# Changing a minibinder against an RrF2 family regulator, one residue at a time

The surface this binder covers is mostly helical, with methionine and phenylalanine side chains exposed among lysines, histidines and other polar groups. It combines a stretch near the N terminus with a helix further along the chain. The target is an RrF2 family transcriptional regulator from Laribacter hongkongensis, and the binder is a 93-residue minibinder.

Target sequence: MQLTMFSDLSLRTLMYLTYQDRSSPVTITELATRFMVSRNHLVKIVHFMSQKEWIVTTQGKGGGVRLSRSADQYNLGQLLRQLEGNDSWVSCQTPPCVLLAGDCRLKQVLKEAQSVFFEVLDQYSLADLVAGNTGISIAKLHHGSKGMLEG

Starting binder: GRKRRKRKQKRILKNAEKAVEELKKVAEKDEDAKAYYEAFKEDLEELKEMIEEDNENFEYEYQGFLDDMRPIVNDLEGKKIKVDFEKLKRALQ

The predicted pose of the binder on its target:
Amino acid sequence: MQLTMFSDLSLRTLMYLTYQDRSSPVTITELATRFMVSRNHLVKIVHFMSQKEWIVTTQGKGGGVRLSRSADQYNLGQLLRQLEGNDSWVSCQTPPCVLLAGDCRLKQVLKEAQSVFFEVLDQYSLADLVAGNTGISIAKLHHGSKGMLEG
Amino acid sequence: GRKRRKRKQKRILKNAEKAVEELKKVAEKDEDAKAYYEAFKEDLEELKEMIEEDNENFEYEYQGFLDDMRPIVNDLEGKKIKVDFEKLKRALQ
Repeated sequence: MQLTMFSDLSLRTLMYLTYQDRSSPVTITELATRFMVSRNHLVKIVHFMSQKEWIVTTQGKGGGVRLSRSADQYNLGQLLRQLEGNDSWVSCQTPPCVLLAGDCRLKQVLKEAQSVFFEVLDQYSLADLVAGNTGISIAKLHHGSKGMLEG
Repeated sequence: GRKRRKRKQKRILKNAEKAVEELKKVAEKDEDAKAYYEAFKEDLEELKEMIEEDNENFEYEYQGFLDDMRPIVNDLEGKKIKVDFEKLKRALQ
């Protein structure tokens, strides 16, 4: 079981944006280059996150993308609920489950597991995700960009 | 890829185009939907080029296309956009 590419890339973009010690804004083109993904994926992700007010976009020359709030104000469980949704991990109605004509024990157990999954994620913020070595790795990615720009 | 694989991919692309046309219906009067629609149009052109070039990553990129579209369509739910994601995902099988 894996996160969707949309969720994964969205979270990585938010993590990348936590580093703000730079003179130039982060652009969609920079994000695409750093993550080695097509620009079109990031255009959609940035628009989605802007509509959720997770990020702020500035148009035109010198514009870019930044976080709308401090990293400790992004709850990981809430982010993932909006990215992955809260729908049941199984469908018992399409097609109808041949084992049951009512309550499905498998569905009930999986709903409980799903609830616990998000409750665990509720204990973490975006700031927690970029602590320690991860934060160092993110800063190094930005320094490569800074070096080229200043160069 | 083989010629049979290419015909399957073209059928997948045609179904993906129909899904994007559902978003187009909303895009004329909604700037958010319009922005998404334009991005998905570019995705369709890239998928089409991959078919013509026998690019081995077609299925991977098509999965990314579906992964992008599902949360976006859900976010636009009030626009009554009709896309059958299970049918589109099953087309890879």

At the outset, binder helix 2 lies along target N40, K44, H47, F48 and Q51. Helix 3 covers target T4, M5 and F6 and also reaches H41, K44, F48 and K52. All structures and binding outcomes here come from computation, and none has been measured. Each step makes one change to the working design, meaning the best design so far, and is compared with it.

## Step 1: D67Y

Binder D67, in helix 3, rests against target T4 and hydrogen bonds to the backbone of M5. With tyrosine in its place, predicted binding is reduced, so D67 stays.

The ring only grazes target M5 and F6, and binder Y60 loses its contact with M5. A short carboxylate is well suited to accepting a backbone hydrogen bond near the start of a helix, and tyrosine is probably too long to take over that job.

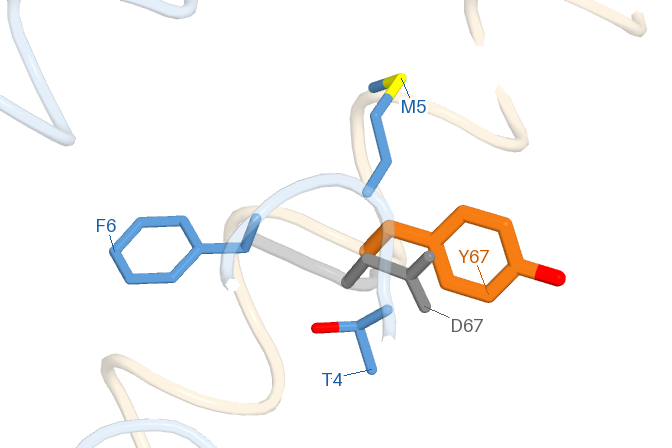
D67Y beside target T4, M5 and F6, with the old side chain in gray, the new one in orange and target residues in blue. Here and below, any dashes link polar atoms that lie close in one sampled model; the text counts only contacts that most of the models share.

## Step 2: F65D

F65, also in binder helix 3, makes only glancing contact with target H41. Changing it to aspartate gives weaker predicted binding, and the change is dropped.

D65 forms a salt bridge with target K44, and binder E61 gains a hydrogen bond to H41, but binder D67 loses its bond to the M5 backbone. The phenylalanine may help hold helix 3 in position, which would explain why the added polar contacts do not compensate.

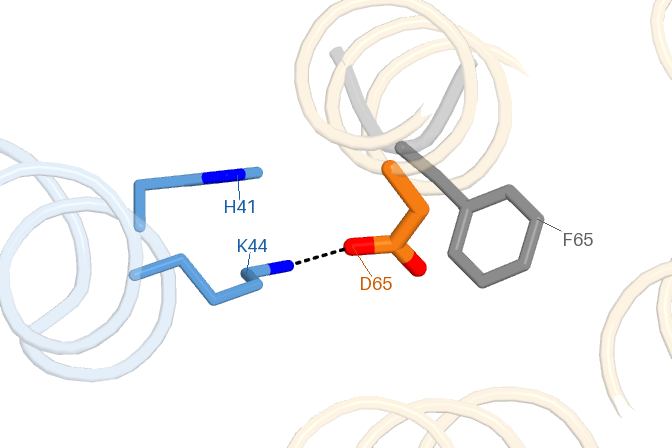
F65D with target H41 and K44.

## Step 3: A35V

In helix 2, binder A35 sits against target H47. Predicted binding is improved with valine, and A35V enters the working design.

V35 still touches H47, while the backbones of binder D32 and A39 gain hydrogen bonds to target H47 and N40, respectively. The branched side chain plausibly fits the histidine ring more snugly and helps seat the helix.

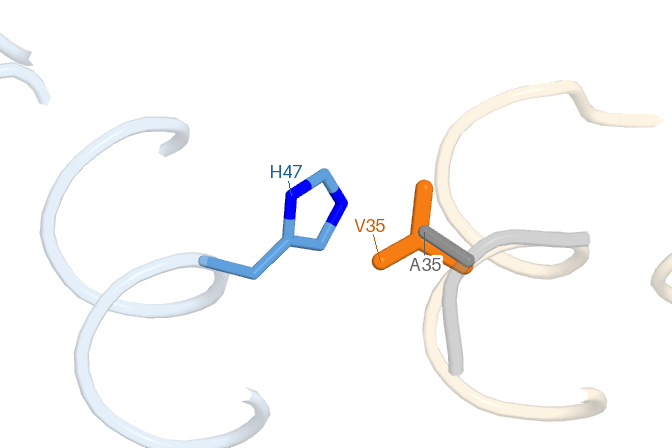
A35V next to target H47.

## Step 4: E61G

Binder E61, in helix 3, just brushes target H41. Removing its side chain leaves predicted binding essentially unchanged, and the working design keeps E61.

Glycine makes no consistent contact with the target. The glutamate apparently contributes little to this interface.

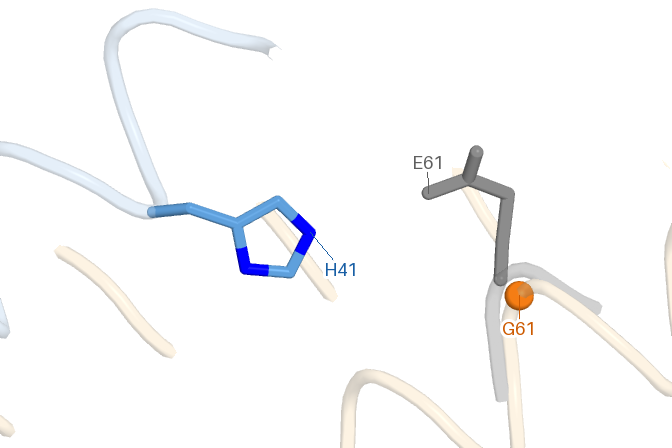
E61G near target H41.

## Step 5: D68Q

D68 in binder helix 3 lies against target F6 and K44, hydrogen bonds to H41 and forms a salt bridge with K44. Predicted binding is weaker with glutamine, so the aspartate is retained.

Q68 touches the same residues and hydrogen bonds to K44 and the H41 backbone, but a neutral amide cannot form the salt bridge. Binder D67 also loses its packing and backbone hydrogen bond with target M5. The missing charge, the disturbed neighbor or both could be responsible.

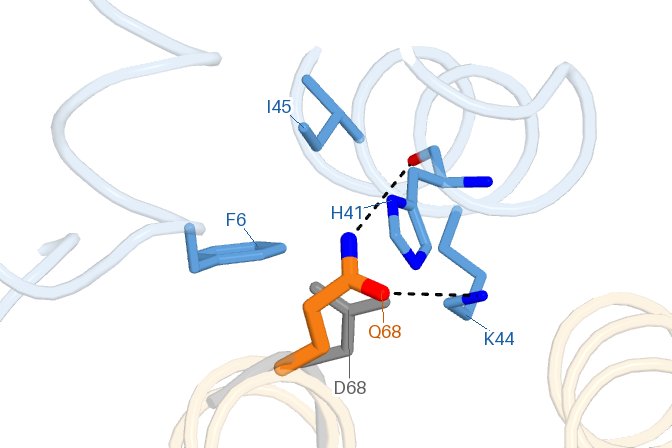
D68Q among target F6, H41, K44 and I45.

## Step 6: D67I

In the working design, binder D67 touches target T4 and M5 and hydrogen bonds to the M5 backbone. Isoleucine makes predicted binding much weaker and is not carried forward.

I67 keeps only the T4 contact, and binder Y60 again comes away from M5. A hydrocarbon side chain cannot accept a hydrogen bond, so it likely leaves the target backbone without a partner. The contacts do not show why this costs more than tyrosine does.

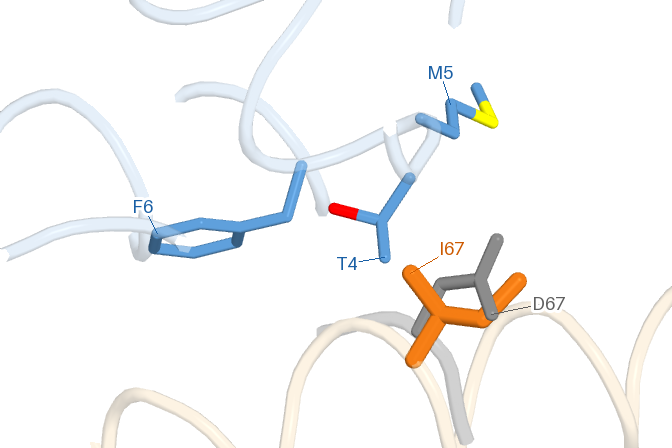
D67I with target T4, M5 and F6.

## Step 7: P71A

Binder P71 sits within helix 3, against target F6. Alanine here gives stronger predicted binding, and P71A joins A35V in the working design.

A71 keeps the F6 contact. Over on helix 2, binder E46 gains a hydrogen bond to target N40 as the backbone of binder A39 loses its own. Proline lacks the amide hydrogen that a regular helix uses, so alanine may relieve a distortion while remaining small enough to fit.

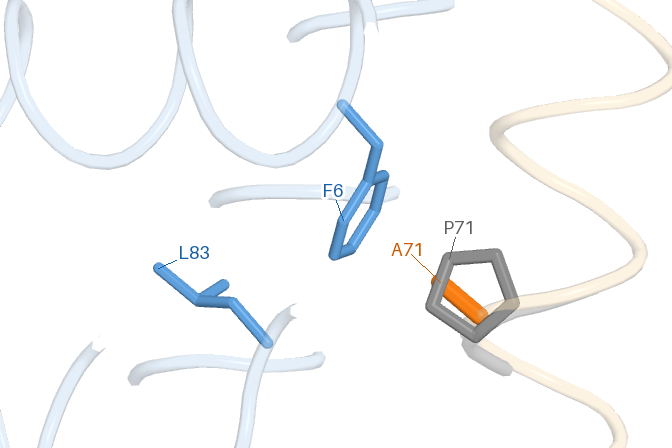
P71A beside target F6 and L83.

## Step 8: E53N

E53, in binder helix 2, has no lasting contact with the target. With asparagine, predicted binding is about the same, and E53 remains.

N53 does not engage the target either, which probably explains the indifference. Binder D32 stops packing against target H47, at no evident cost.

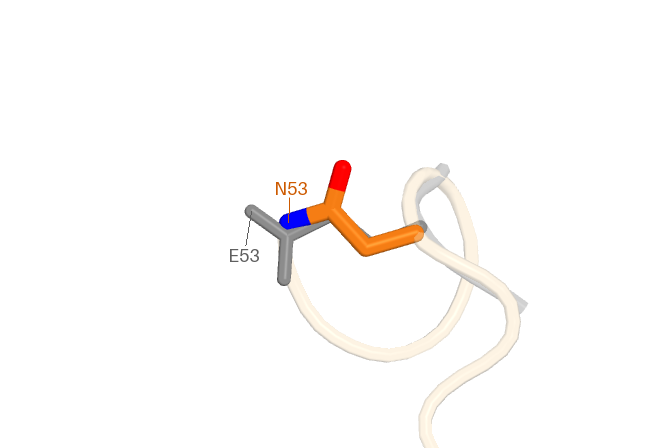
E53N, with no target residue near enough to be drawn.

## Step 9: Y60W

Binder Y60, in helix 3, leans on target M5. Enlarging it to tryptophan leaves predicted binding effectively unchanged, so the tyrosine stays.

W60 also lies against M5, suggesting that the flexible methionine accommodates either ring. Binder D32 loses its contacts with target H47 and its hydrogen bond to Q51, a hint that these count for little.

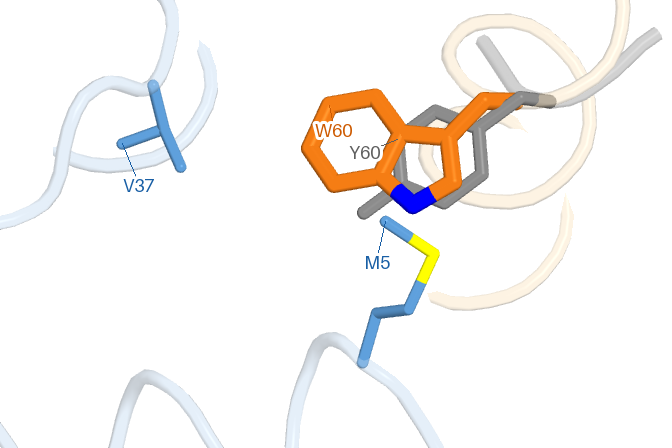
Y60W with target M5 and V37.

## Step 10: D32E

Binder D32, in helix 2, touches target H47 and Q51, hydrogen bonding to Q51 and, through its own backbone, to H47. Predicted binding holds level with glutamate, and the change is not adopted.

E32 preserves those contacts and adds a side-chain hydrogen bond to H47. That bond may gain little because it competes with water and ties down a more flexible side chain.

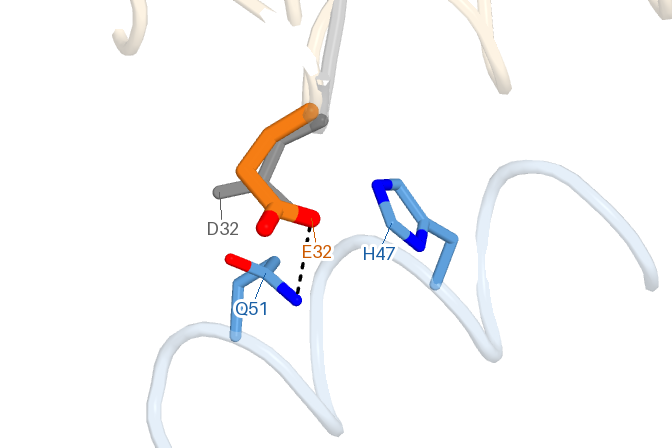
D32E alongside target H47 and Q51.

## Step 11: E46Q

E46 in binder helix 2 hydrogen bonds to target N40. Swapping the acid for its amide has no clear effect on predicted binding, and E46 is kept.

Q46 gives up the N40 bond and only skims target S38, while binder D32 loses its backbone bond to target H47. The E46 bond looks dispensable, perhaps because binder D43 also partners N40.

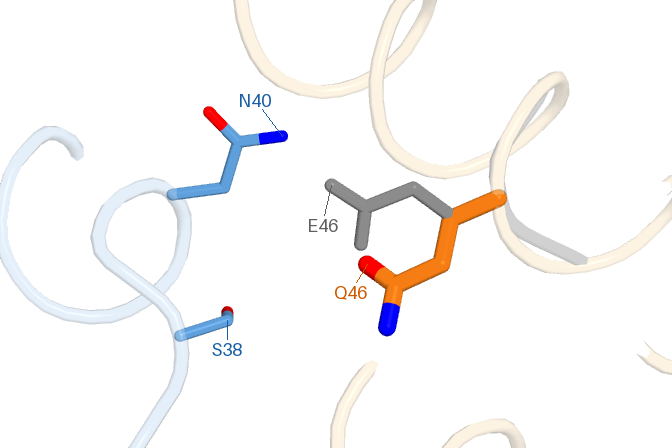
E46Q near target S38 and N40.

## Step 12: D43L

Binder D43, in helix 2, hydrogen bonds to target N40 and forms a salt bridge with K44. With leucine, predicted binding is greatly reduced, and the working design keeps D43.

This variant cannot be placed reliably on the target, so its contacts are unknown. Leucine can supply neither polar interaction, and the likely reading is that the aspartate anchors helix 2.

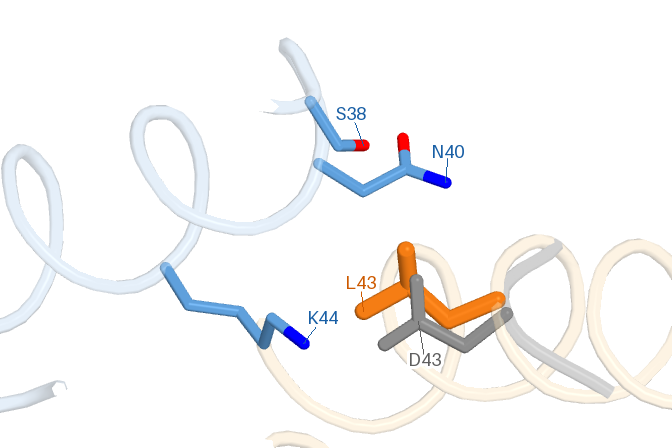
D43L, with the variant overlaid on the earlier design's pose, beside target S38, N40 and K44.

## Step 13: N74K

N74, in binder helix 3, lightly touches G85 in a target loop. Predicted binding is roughly unchanged with lysine, so N74 stays.

K74 settles against G85 and forms a salt bridge with target D87. Charge pairs at the rim of an interface often gain little over being solvated separately, which may be the case here.

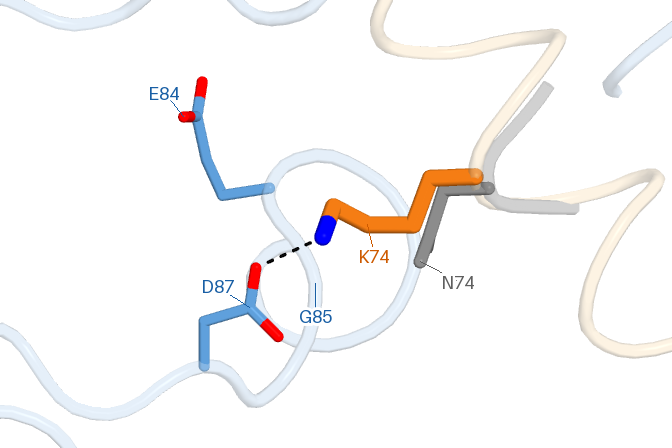
N74K with target E84, G85 and D87.

## Step 14: A39L

Binder A39, in helix 2, rests on target K44. Leucine yields similar predicted binding and is not taken up.

L39 reaches target V43 as well as K44, and its backbone hydrogen bonds to N40. Binder E42 replaces E46 as a partner of N40, and binder D32 loses contact with target H47. These gains and losses may simply cancel.

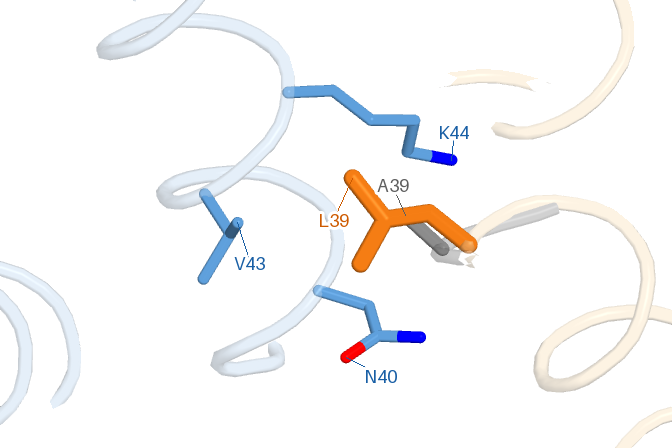
A39L among target N40, V43 and K44.

## Step 15: E42H

In the working design, E42 of helix 2 makes only marginal contact with target N40. Histidine leaves predicted binding about where it is, and E42 remains.

H42 is just as loosely associated with N40, and binder D32 comes away from target H47. Neither side chain at position 42 seems to carry much of the interface.

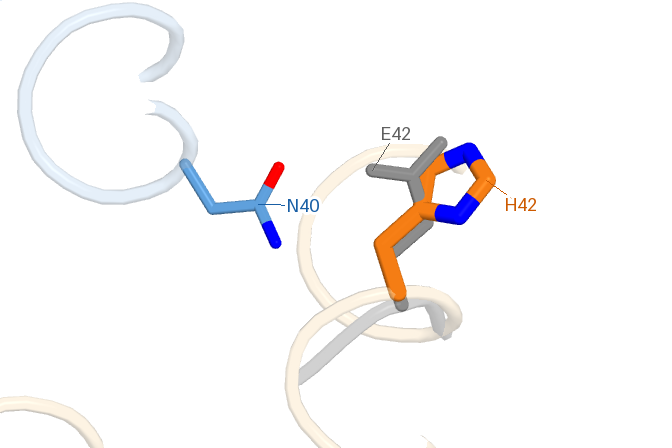
E42H next to target N40.

## Step 16: D67M

Binder D67, which contacts target T4 and hydrogen bonds to the M5 backbone, now becomes methionine. Predicted binding is weaker, and the change is discarded.

M67 merely brushes target F6. Aromatic, branched and flexible replacements all lose the backbone hydrogen bond, which points to that bond as the shared reason for their results.

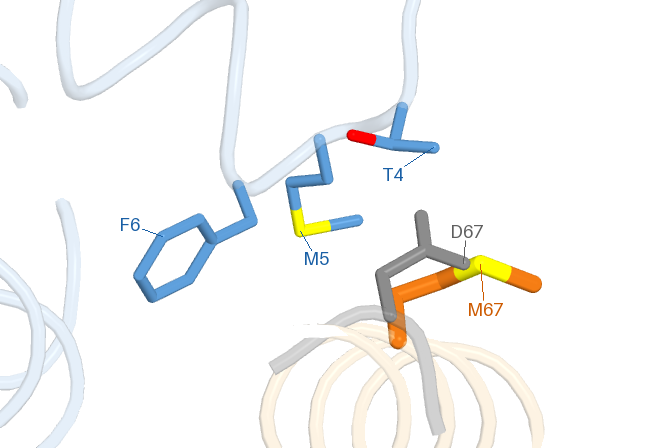
D67M beside target T4, M5 and F6.

## Step 17: A71L

Binder A71, the helix 3 residue introduced in step 7, touches target F6. Extending it to leucine reduces predicted binding, so alanine stays.

L71 reaches target F48 and L83 in addition to F6, but binder D67 loses its hydrogen bond to the M5 backbone. The chemistry suits this hydrophobic patch, yet the extra bulk may push helix 3 out of position in a way that the more compact proline and alanine do not.

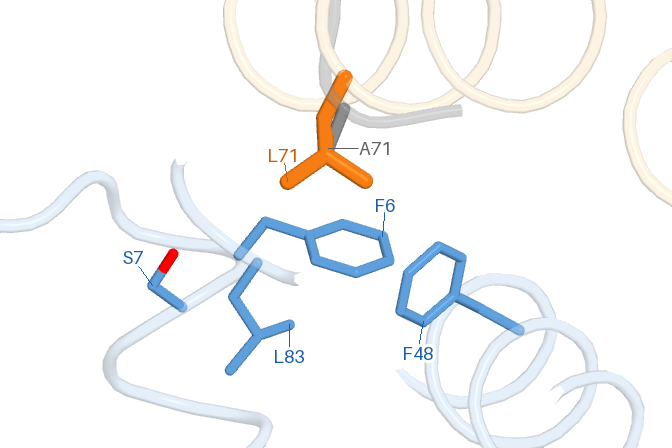
A71L with target F6, S7, F48 and L83.

## Step 18: V35F

Binder V35, in helix 2, lies against target H47. With phenylalanine, predicted binding is practically unchanged, and the working design retains valine.

F35 spans target V43 and H47, while binder D32 loses its H47 contacts and its hydrogen bond to target Q51. This site appears to reward something larger than alanine, with no further return from an aromatic ring.

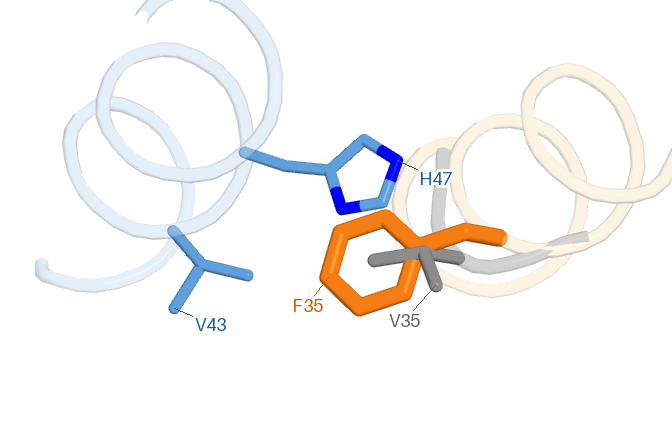
V35F beside target V43 and H47.

## The final design: A35V/P71A

The best design overall is A35V/P71A. Its predicted binding is much stronger than that of the starting binder, and its interface is modelled with confidence.

Final sequence: GRKRRKRKQKRILKNAEKAVEELKKVAEKDEDAKVYYEAFKEDLEELKEMIEEDNENFEYEYQGFLDDMRAIVNDLEGKKIKVDFEKLKRALQ

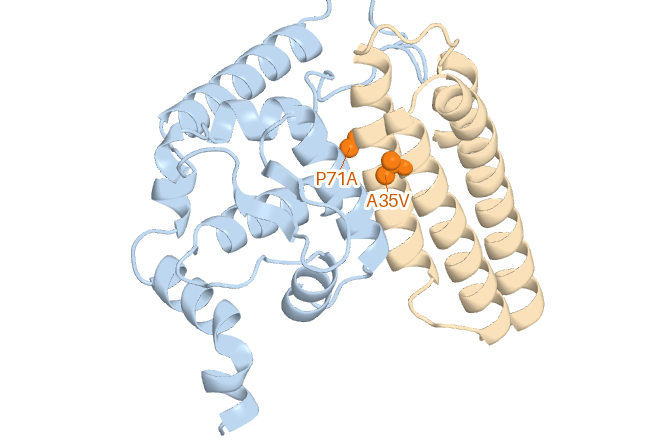
The whole final complex, with the target in pale blue, the binder in pale orange and the A35V/P71A side chains as orange spheres.

## What this target wants from a binder

The predictions favor aspartates at binder positions 43, 67 and 68. D43 pairs with target N40 and K44, D68 with H41 and K44, and D67 with the backbone of M5. Every replacement tried at these positions reduces predicted binding.

Around them, the predictions favor modest nonpolar side chains: valine at binder position 35 against target H47, where phenylalanine does about as well, and a small, helix-friendly alanine at 71 against target F6. Either tyrosine or tryptophan at 60 can cover target M5. Binder Y36, F40 and I72 pack around target K44, and binder D75 forms a salt bridge with target K52, but their importance is untested.

The changes tried at binder positions 32, 39, 42, 46, 53, 61 and 74 make little predicted difference, even when they add contacts. What the predictions disfavor is losing the anchoring aspartates, putting leucine at 71 or replacing F65 with an acid. Above all, check what a change does to its neighbors: whenever binder D67 loses its hydrogen bond to the target backbone, predicted binding is weaker, whatever is gained elsewhere.